# Mutating a nanobody against a MarR-type protein

The target is an HTH marR-type domain-containing protein.

Target sequence: MSQYHDLLVALRKITRAIDMHSKKLAKDTGLTAPQLLVLQSVAGAKRAKPSDIARQVHLSQATITSIVDRLVRAGLVVRERNEHDRRSLEVVITEEGKRRLVDAPELLQEGFLSSFNGLADWEKSLLVSSMQKVAFMMNADNLDAAPILQVGDISDPGT

Starting nanobody, numbered sequentially along the chain: EVQLVESGGGLVQTGGSLRLSCTASGSLKNFYSLGWYRQVPGTQYELVAGINRKGITAYEDSVKGRFTISRDNAKNTLYLQMNSLKPEDTGMYYCAGRYLFTGSVSWGQGTQVTVSS

Folding the sequences together gives this model.
């Protein structure tokens, strides 16, 4: 039973790490991981269409609209109309948005990515296959999930 | 544990320039955020300039356009170029970095900047 015990301990550690990071992110920034990811996408593009943001972060346009509304209310982005296409609104980061990004903790998946990319192809395949099998055994393989590590509501930090 | 050591402070006349350096005992890649903070005696610490791993910079309003933060990952050194210095810029300047995974902060011991009129 030691392998089963080791598996359960590993899962509990992963879940706790994600929860602790989500709570720290909320405490330090007032943002969820998806909100921070959207803010990063806007900063990288300087001016961003909501459809481009949605593609970059793998979220629906409805979710992006909700997140952008939250970021506008927080003063971190603004919407600006395109002079040549008044139907087109673009999202632009503010100076406060830049300050928030500089001090925000890195997203948990971003810190992990460098270590993952350094693995041999067979090691990457082993990890992916193992995690997919665990998800299947837990009846979680049918859940809809973006590649974003977050515990709690993506629209509201905390809890 | 990465140690941060500041240098380049000193006495300078109003309108002058200084370049602060912050040398790390290890890789700057250990940090997701690096910054310069200052404290005027009797005041709180304030962020002067910051830079993250993606190269996004932010500046305190009173220094924007006069100060430039940069880093050289090969030399494990963070810089603050300070131009058009004013007496209000006088204070102790600290280098700080937030660790990539833990979020813990390393602080330097500080370097004094004094701007005389």
């Amino acid at each position: 039973m030691s392998q089963y015990h080791d598996l359960l301990v590993a899962l509990r550690k992963i879940t706790r790490a994600i929860d602790m990071h989500s709570k720290k992110l909320a405490k330090d920034t007032g943002l969820t991981a998806p909100q921070l990811l959207v803010l990063q996408s806007v900063a990288g593009a300087k001016r961003a269409k909501p459809s481009d943001i949605a593609r970059q972060v793998h979220l629906s346009q409805a979710t992006i609209t909700s997140i952008v509304d939250r970021l506008v209310r927080a003063g971190l982005v603004v919407r600006e109309r395109n002079e040549h296409d008044r139907r087109s609104l673009e999202v632009v980061i503010t100076e406060e948005g830049k300050r928030r990004l500089v001090d925000a903790p890195e997203l948990l998946q971003e810190g992990f990515l460098s270590s993952f990319n350094g693995l041999a192809d067979w090691e990457k395949s082993l990890l992916v296959s193992s995690m997919q099998k665990v998800a299947f055994m837990m009846n979680a393989d049918n859940l809809d999930a973006a590649p974003i590590l977050q515990v709690g509501d993506i629209s509201d930090p905390g809890t | 544990e990465v140690q941060l050591v500041e240098s380049g402070g000193g006495l300078v006349q109003t309108g002058g320039s200084l370049r602060l350096s912050c040398t790390a005992s290890g890789s700057l890649k250990n940090f997701y955020s690096l910054g310069w903070y200052r404290q005027v005696p009797g005041t709180q610490y304030e962020l002067v300039a910051g830079i993250n791993r993606k190269g996004i910079t932010a500046y305190e309003d009173s220094v924007k356009g006069r100060f430039t933060i940069s880093r050289d990952n090969a030399k494990n050194t963070l810089y603050l170029q300070m131009n058009s210095l004013k007496p209000e810029d006088t204070g102790m300047y600290y280098c700080a970095g937030r660790y990539l995974f833990t979020g813990s902060v390393s602080w330097g011991q500080g370097t004094q900047v004094t701007v005389s009129s």

All structures and binding effects here are predictions from evaluating modelled interfaces, and none has been measured.

Mutant 1. With asparagine in place of Leu100 in the nanobody's CDR3, the design is predicted to bind more tightly. The leucine rests against target Glu106, whereas the asparagine has no lasting partner, and the neighbouring nanobody residue Phe101 loses its contact with target Gly111. These losses do not explain the gain, though a small polar side chain may suit the surroundings of a charged glutamate better than a greasy one. This mutant becomes the parent sequence.

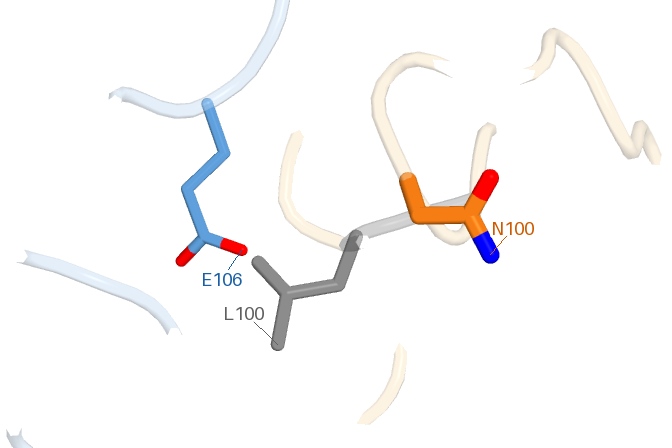
Asparagine in place of Leu100 near target Glu106, with the old side chain in gray, the new one in orange and the target in blue. These views use one predicted model apiece and draw its polar contacts as dashes; the description keeps to bonds found in a majority of the models.

Mutant 2. Three mutations come together in CDR2: tyrosine in place of Lys54, aspartate in place of Gly55 and isoleucine in place of Thr57. Predicted binding is tighter. The lysine lies against target Gln40 and forms a salt bridge with target Glu110, while the tyrosine hydrogen-bonds to that same glutamate. Position 55 makes no stable contact before or after, and position 57 goes from grazing target Lys98 and Val102 to grazing Lys98 alone. The backbone of nanobody Phe101 also gains a hydrogen bond to target Glu106. A neutral donor seems an acceptable partner for Glu110, but no single mutation can take the credit. All three pass into the parent sequence.

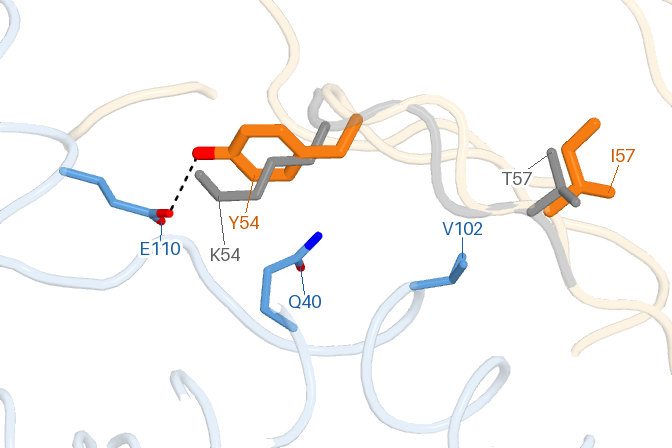
Tyrosine in place of Lys54 and isoleucine in place of Thr57, with target Gln40, Val102 and Glu110.

Mutant 3. Tyrosine in place of Ile51, also in CDR2, gives a nanobody that is predicted to bind more tightly. Either side chain only brushes target Val102, so the visible changes lie elsewhere. Nanobody Leu47 now packs against Val102, and nanobody Arg98 hydrogen-bonds to the backbone of target Ala104. Meanwhile, the hydrogen bonds from nanobody Ser33 to the Val102 backbone and from Phe101 to target Glu106 disappear. The larger ring may act indirectly, adjusting how the nanobody sits. The tyrosine joins the parent sequence.

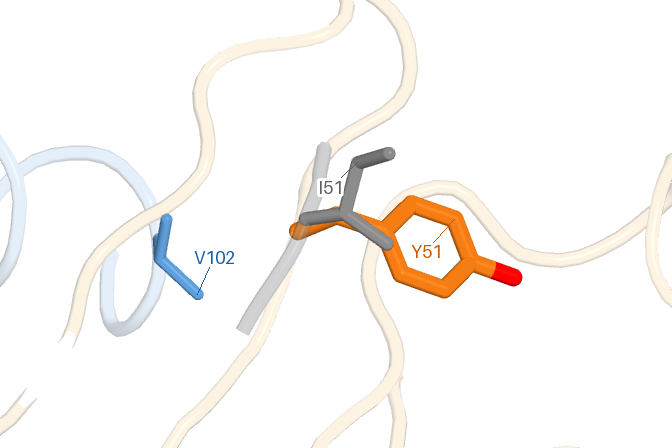
Tyrosine in place of Ile51, beside target Val102.

Mutant 4. With leucine in place of Tyr32 in CDR1, the nanobody is predicted to bind more weakly. In the parent sequence, this tyrosine hydrogen-bonds to target Gln40 and lies against target Pro105 and Glu106. Leucine keeps only the Glu106 contact. It has neither a hydroxyl to offer the glutamine nor a flat ring to lay against the proline, which probably accounts for the loss. Nanobody Ser33 regains its bond to the target Val102 backbone and nanobody Phe101 settles against Glu106, but these do not compensate. Tyr32 stays.

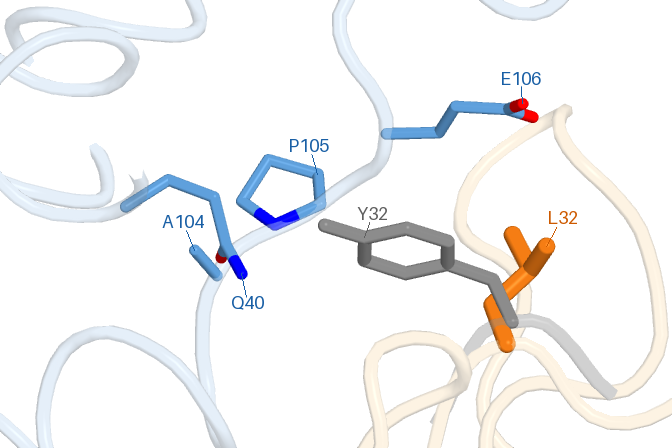
Leucine in place of Tyr32, with target Gln40, Ala104, Pro105 and Glu106.

Mutant 5. Leucine in place of Lys29 in CDR1 leaves predicted binding about the same. Neither residue has a persistent contact with the target, which fits the neutral result. Elsewhere, nanobody Ser33 and Phe101 recover their hydrogen bonds to target Val102 and Glu106, and nanobody Arg98 loses its bond to target Ala104. These bonds can evidently shift with little net effect, so none should be overinterpreted. The parent sequence is unchanged.

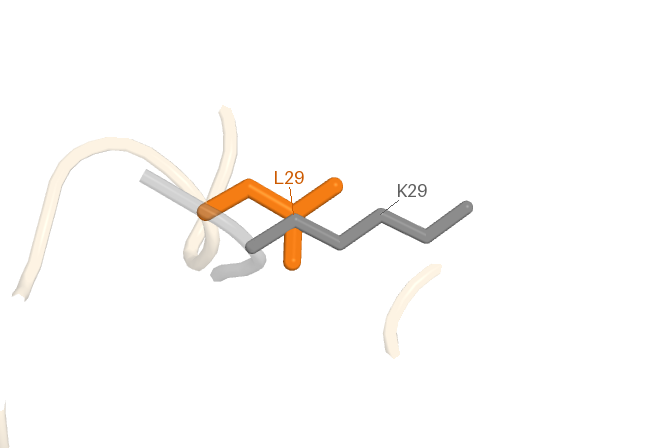
Leucine in place of Lys29, with no target residue near enough to be drawn.

Mutant 6. This mutant has methionine in place of Tyr32 and phenylalanine in place of Ser33 in CDR1, plus isoleucine in place of Tyr51 in CDR2. It is predicted to bind much more weakly, and no reliable binding arrangement emerges. Methionine cannot reproduce the hydrogen bond from Tyr32 to target Gln40, phenylalanine adds bulk where serine only skims target Val102, and isoleucine undoes the favorable mutation of mutant 3. Any of these could contribute, and none is kept.

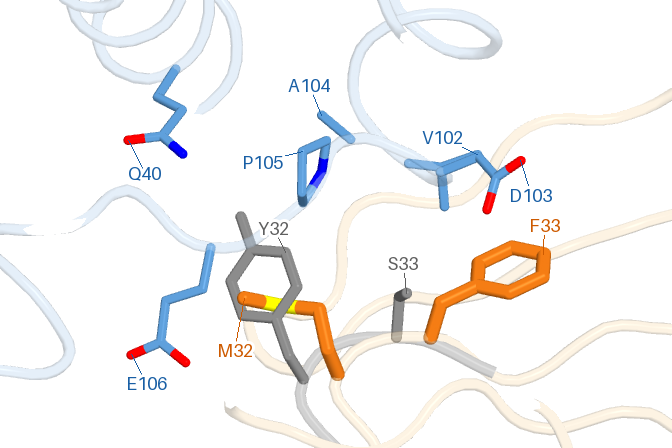
Methionine in place of Tyr32 and phenylalanine in place of Ser33, with target Gln40 and the stretch from Val102 to Glu106.

Mutant 7. Predicted binding is far weaker with tyrosine in place of Ile56 in CDR2. The isoleucine nestles against target Ala43, Lys98 and Leu101, where two methyl-bearing residues and the hydrocarbon part of a lysine can offer a nonpolar seat. The tyrosine mutant has no dependable pose, so its contacts cannot be read. A long, rigid ring is plausibly the wrong shape for this site, and the parent sequence keeps Ile56.

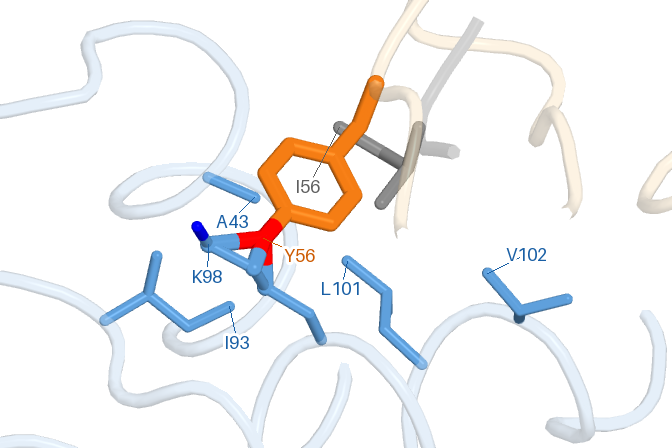
Tyrosine in place of Ile56, with target Ala43, Ile93, Lys98, Leu101 and Val102.

Mutant 8. Phenylalanine in place of Arg98 in CDR3 yields a design predicted to bind more weakly. The arginine forms a salt bridge with target Asp28, hydrogen-bonds to the backbone of target Asp103 and Ala104, and packs against Ala104 and Pro105. Phenylalanine preserves only the packing. Nanobody Tyr32 also loses its bond to target Gln40, while Ser33 regains its bond to the target Val102 backbone. The arginine's polar interactions appear to outweigh the cost of sitting near the positive charge of target Lys24, and it is retained.

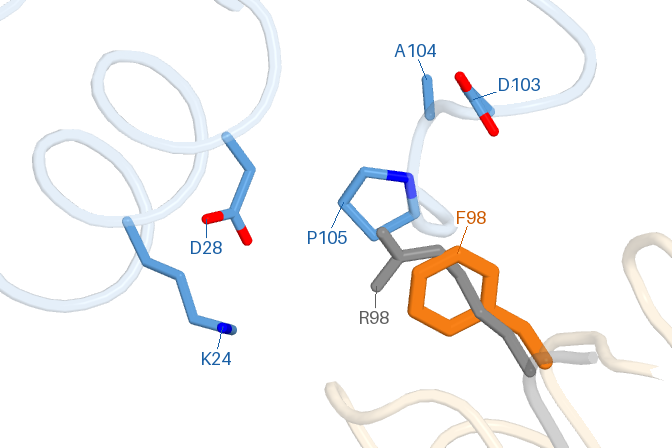
Phenylalanine in place of Arg98, with target Lys24, Asp28, Asp103, Ala104 and Pro105.

Mutant 9. With tyrosine in place of Gly50 in CDR2, the nanobody is predicted to bind much more weakly. Glycine makes only glancing contact with target Val102, and the mutant cannot be placed on the target with confidence. A glycine with little contact may still matter because it leaves room for the target to approach, and a tyrosine here probably takes up that room. Gly50 remains.

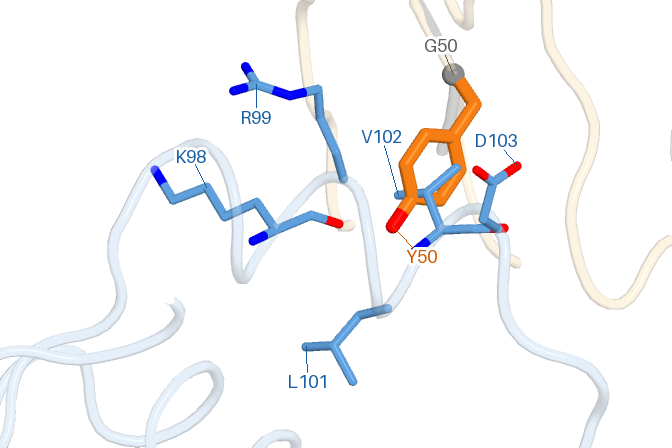
Tyrosine in place of Gly50, overlaid on the parent sequence's pose, with target Lys98, Arg99, Leu101, Val102 and Asp103.

Mutant 10. Tyrosine in place of Ser33 in CDR1 is combined with lysine in place of Arg53 and glutamate in place of Ile56 in CDR2. The predicted result is far weaker binding, with no trustworthy pose. Tyrosine may crowd target Val102, lysine keeps the charge but not the geometry of the arginine's salt bridge with target Glu106, and glutamate brings a charge to the largely nonpolar seat of Ile56. Their effects cannot be separated, and all three are discarded.

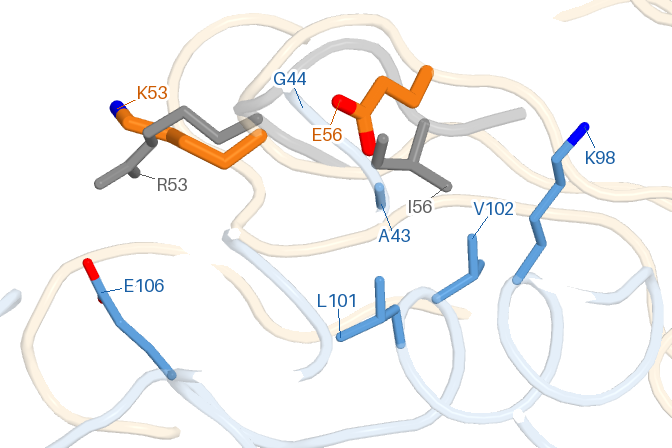
Glutamate in place of Ile56 and lysine in place of Arg53, overlaid on the parent sequence's pose, with target Ala43, Gly44, Lys98, Leu101, Val102 and Glu106.

Mutant 11. Each CDR receives a mutation: arginine in place of Tyr32, threonine in place of Ile56 and glycine in place of Phe101. This mutant is predicted to bind much more weakly. The arginine still lies against target Pro105 and Glu106, and it trades the hydrogen bond to Gln40 for a salt bridge with Glu110. Threonine keeps target Lys98 but loses Ala43 and Leu101. Glycine gives up the phenylalanine's packing against target Leu108 and Gly111 and merely grazes Glu106, while nanobody Ala58 loses contact with target Val102. The lost nonpolar packing probably outweighs the new salt bridge, though no one mutation can be blamed. The parent sequence stands.

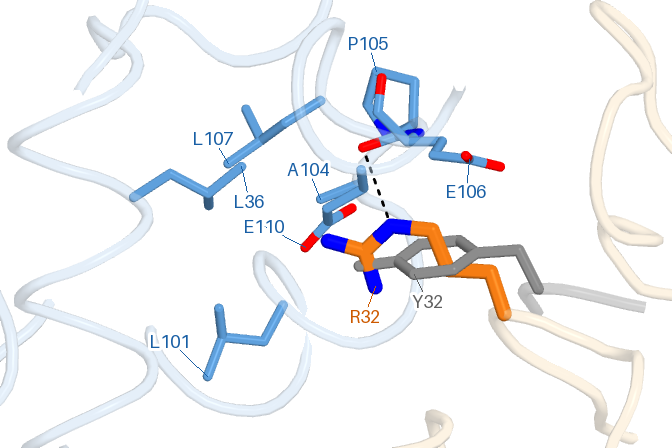
Arginine in place of Tyr32, with target Leu36, Leu101, Ala104, Pro105, Glu106, Leu107 and Glu110.

Mutant 12. Predicted binding is essentially unchanged by leucine in place of Gly103 in CDR3. The glycine just reaches target Lys24 and Pro105, whereas the leucine packs against His21 and Lys24. There is room for a side chain here, but laying a hydrophobic group against polar residues may earn little. The mutation is not carried forward.

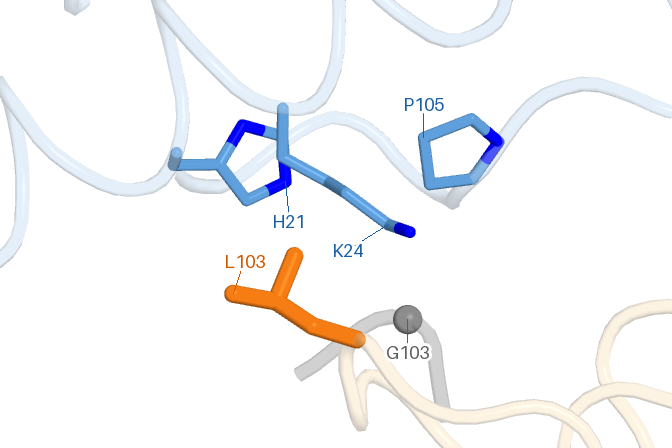
Leucine in place of Gly103, with target His21, Lys24 and Pro105.

Mutant 13. The nanobody with phenylalanine in place of Asn52 in CDR2 is predicted to bind far more weakly. Asparagine lightly touches target Leu101 and Val102, hydrophobic neighbours that might seem to welcome a ring, yet the mutant has no credible pose. The space may be too narrow, or the asparagine may help shape its own loop. Asn52 is kept.

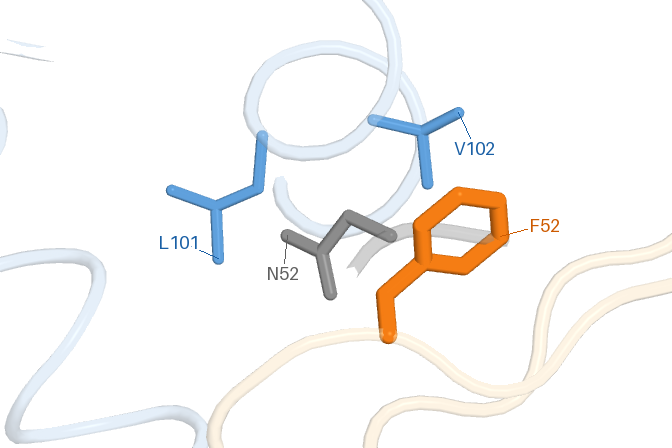
Phenylalanine in place of Asn52, with target Leu101 and Val102.

Mutant 14. Serine in place of Gly50 and histidine in place of Arg53 in CDR2 accompany alanine in place of Arg98 in CDR3. Binding is predicted to be much weaker, and the complex cannot be modelled with confidence. Alanine cannot make the bonds from Arg98 to target Asp28 and the nearby backbone. Histidine, shorter and mostly neutral, is a poor stand-in for the salt bridge with target Glu106, and serine adds a little bulk beside target Val102. Losing both arginines is a plausible cause, but the mutations are not isolated. None enters the parent sequence.

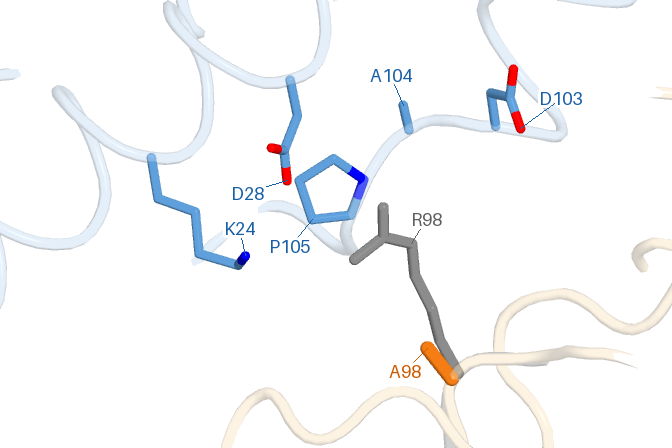
Alanine in place of Arg98, overlaid on the parent sequence's pose, with target Lys24, Asp28, Asp103, Ala104 and Pro105.

Mutant 15. With methionine in place of Ile56 in CDR2, the design is predicted to bind much more weakly. Methionine still meets target Ala43 and Lys98 but misses Leu101, and nanobody Arg98 loses its bond to the target Ala104 backbone. These modest changes do not fully explain so large a drop. Taken with mutant 7, the result suggests that the site needs isoleucine's compact, branched shape as well as its hydrophobicity. Ile56 stays.

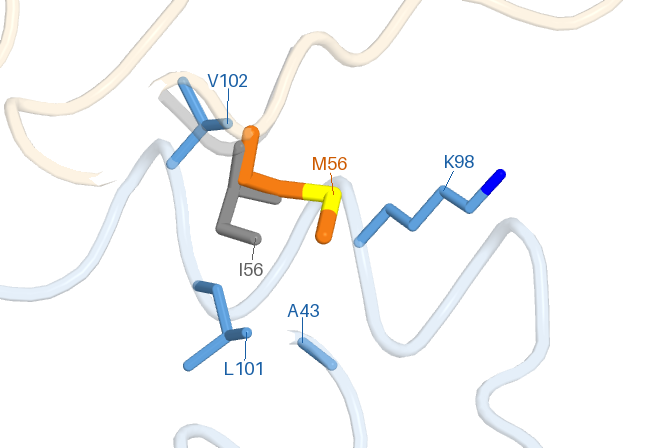
Methionine in place of Ile56, with target Ala43, Lys98, Leu101 and Val102.

Mutant 16. Asparagine in place of Tyr32 in CDR1 is predicted to make the nanobody bind more weakly. It hydrogen-bonds to the backbone of target Ala104 and still touches Glu106, but loses Gln40 and Pro105. Nanobody Ser33, Phe101 and Arg98 switch their hydrogen bonds as in mutant 5, and nanobody Lys64 comes near the like-charged target Lys98. Since both leucine and asparagine fall short, tyrosine's combination of ring, reach and hydroxyl probably matters. The parent sequence retains it.

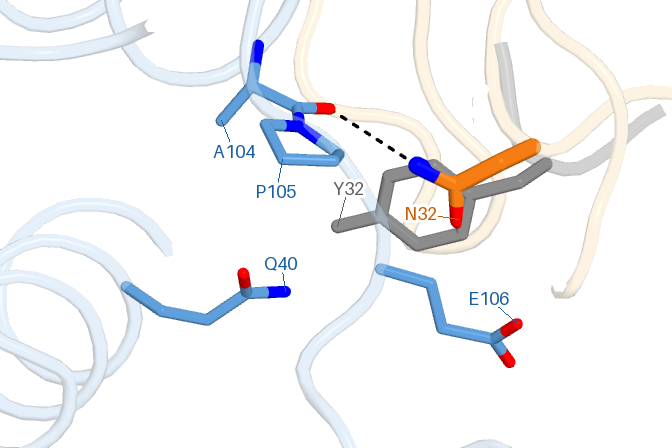
Asparagine in place of Tyr32, with target Gln40, Ala104, Pro105 and Glu106.

The best design overall is mutant 3, which carries Tyr51, Tyr54, Asp55, Ile57 and Asn100. It is predicted to bind much more tightly than the starting nanobody, and its modelled interface is of moderate confidence.

Final sequence: EVQLVESGGGLVQTGGSLRLSCTASGSLKNFYSLGWYRQVPGTQYELVAGYNRYDIIAYEDSVKGRFTISRDNAKNTLYLQMNSLKPEDTGMYYCAGRYNFTGSVSWGQGTQVTVSS

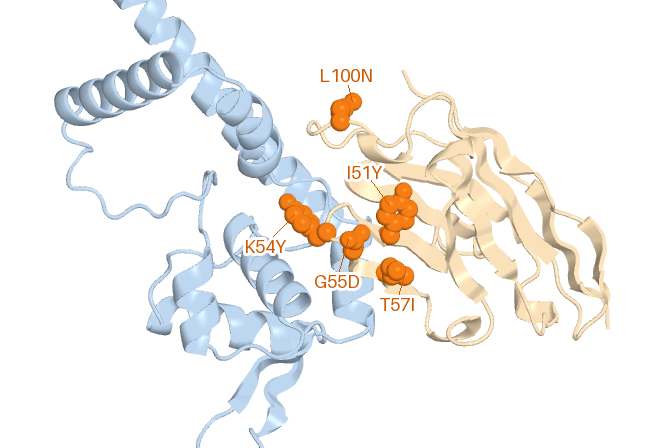
The whole final complex, with the target in pale blue, the nanobody in pale orange and the side chains that differ from the start as orange spheres.

The predictions favor a binder that fits closely along the target's stretch from Lys98 to Glu106, where a helix runs into a loop. Single mutations best support three nanobody positions: a branched, nonpolar isoleucine at 56 against target Ala43, Lys98 and Leu101; a tyrosine at 32 spanning target Gln40 and Pro105; and an arginine at 98 for target Asp28 and the loop backbone. They also favor tyrosine over isoleucine at 51 and asparagine over leucine at 100, for less clear reasons.

Other modelled contacts are not tested individually. Nanobody Arg53 and Tyr54 meet target Glu106 and Glu110 with a positive charge and a hydrogen-bond donor, and Phe101 supplies a hydrophobic face for target Leu108 and Gly111. Nanobody Leu47 and Ala58 pack against target Arg99 and Val102, while the Tyr59 backbone hydrogen-bonds to Arg99. In the framework, Tyr37, Asp61 and Lys64 pair with target Asp103, Arg99 and Glu95, respectively.

The predictions argue against aromatic bulk near target Val102, at nanobody positions 50 and 52 and possibly 33. They also disfavor reshaping Ile56 or giving up the polar groups of Tyr32 and Arg98, and they show no benefit from leucine at nanobody positions 29 or 103.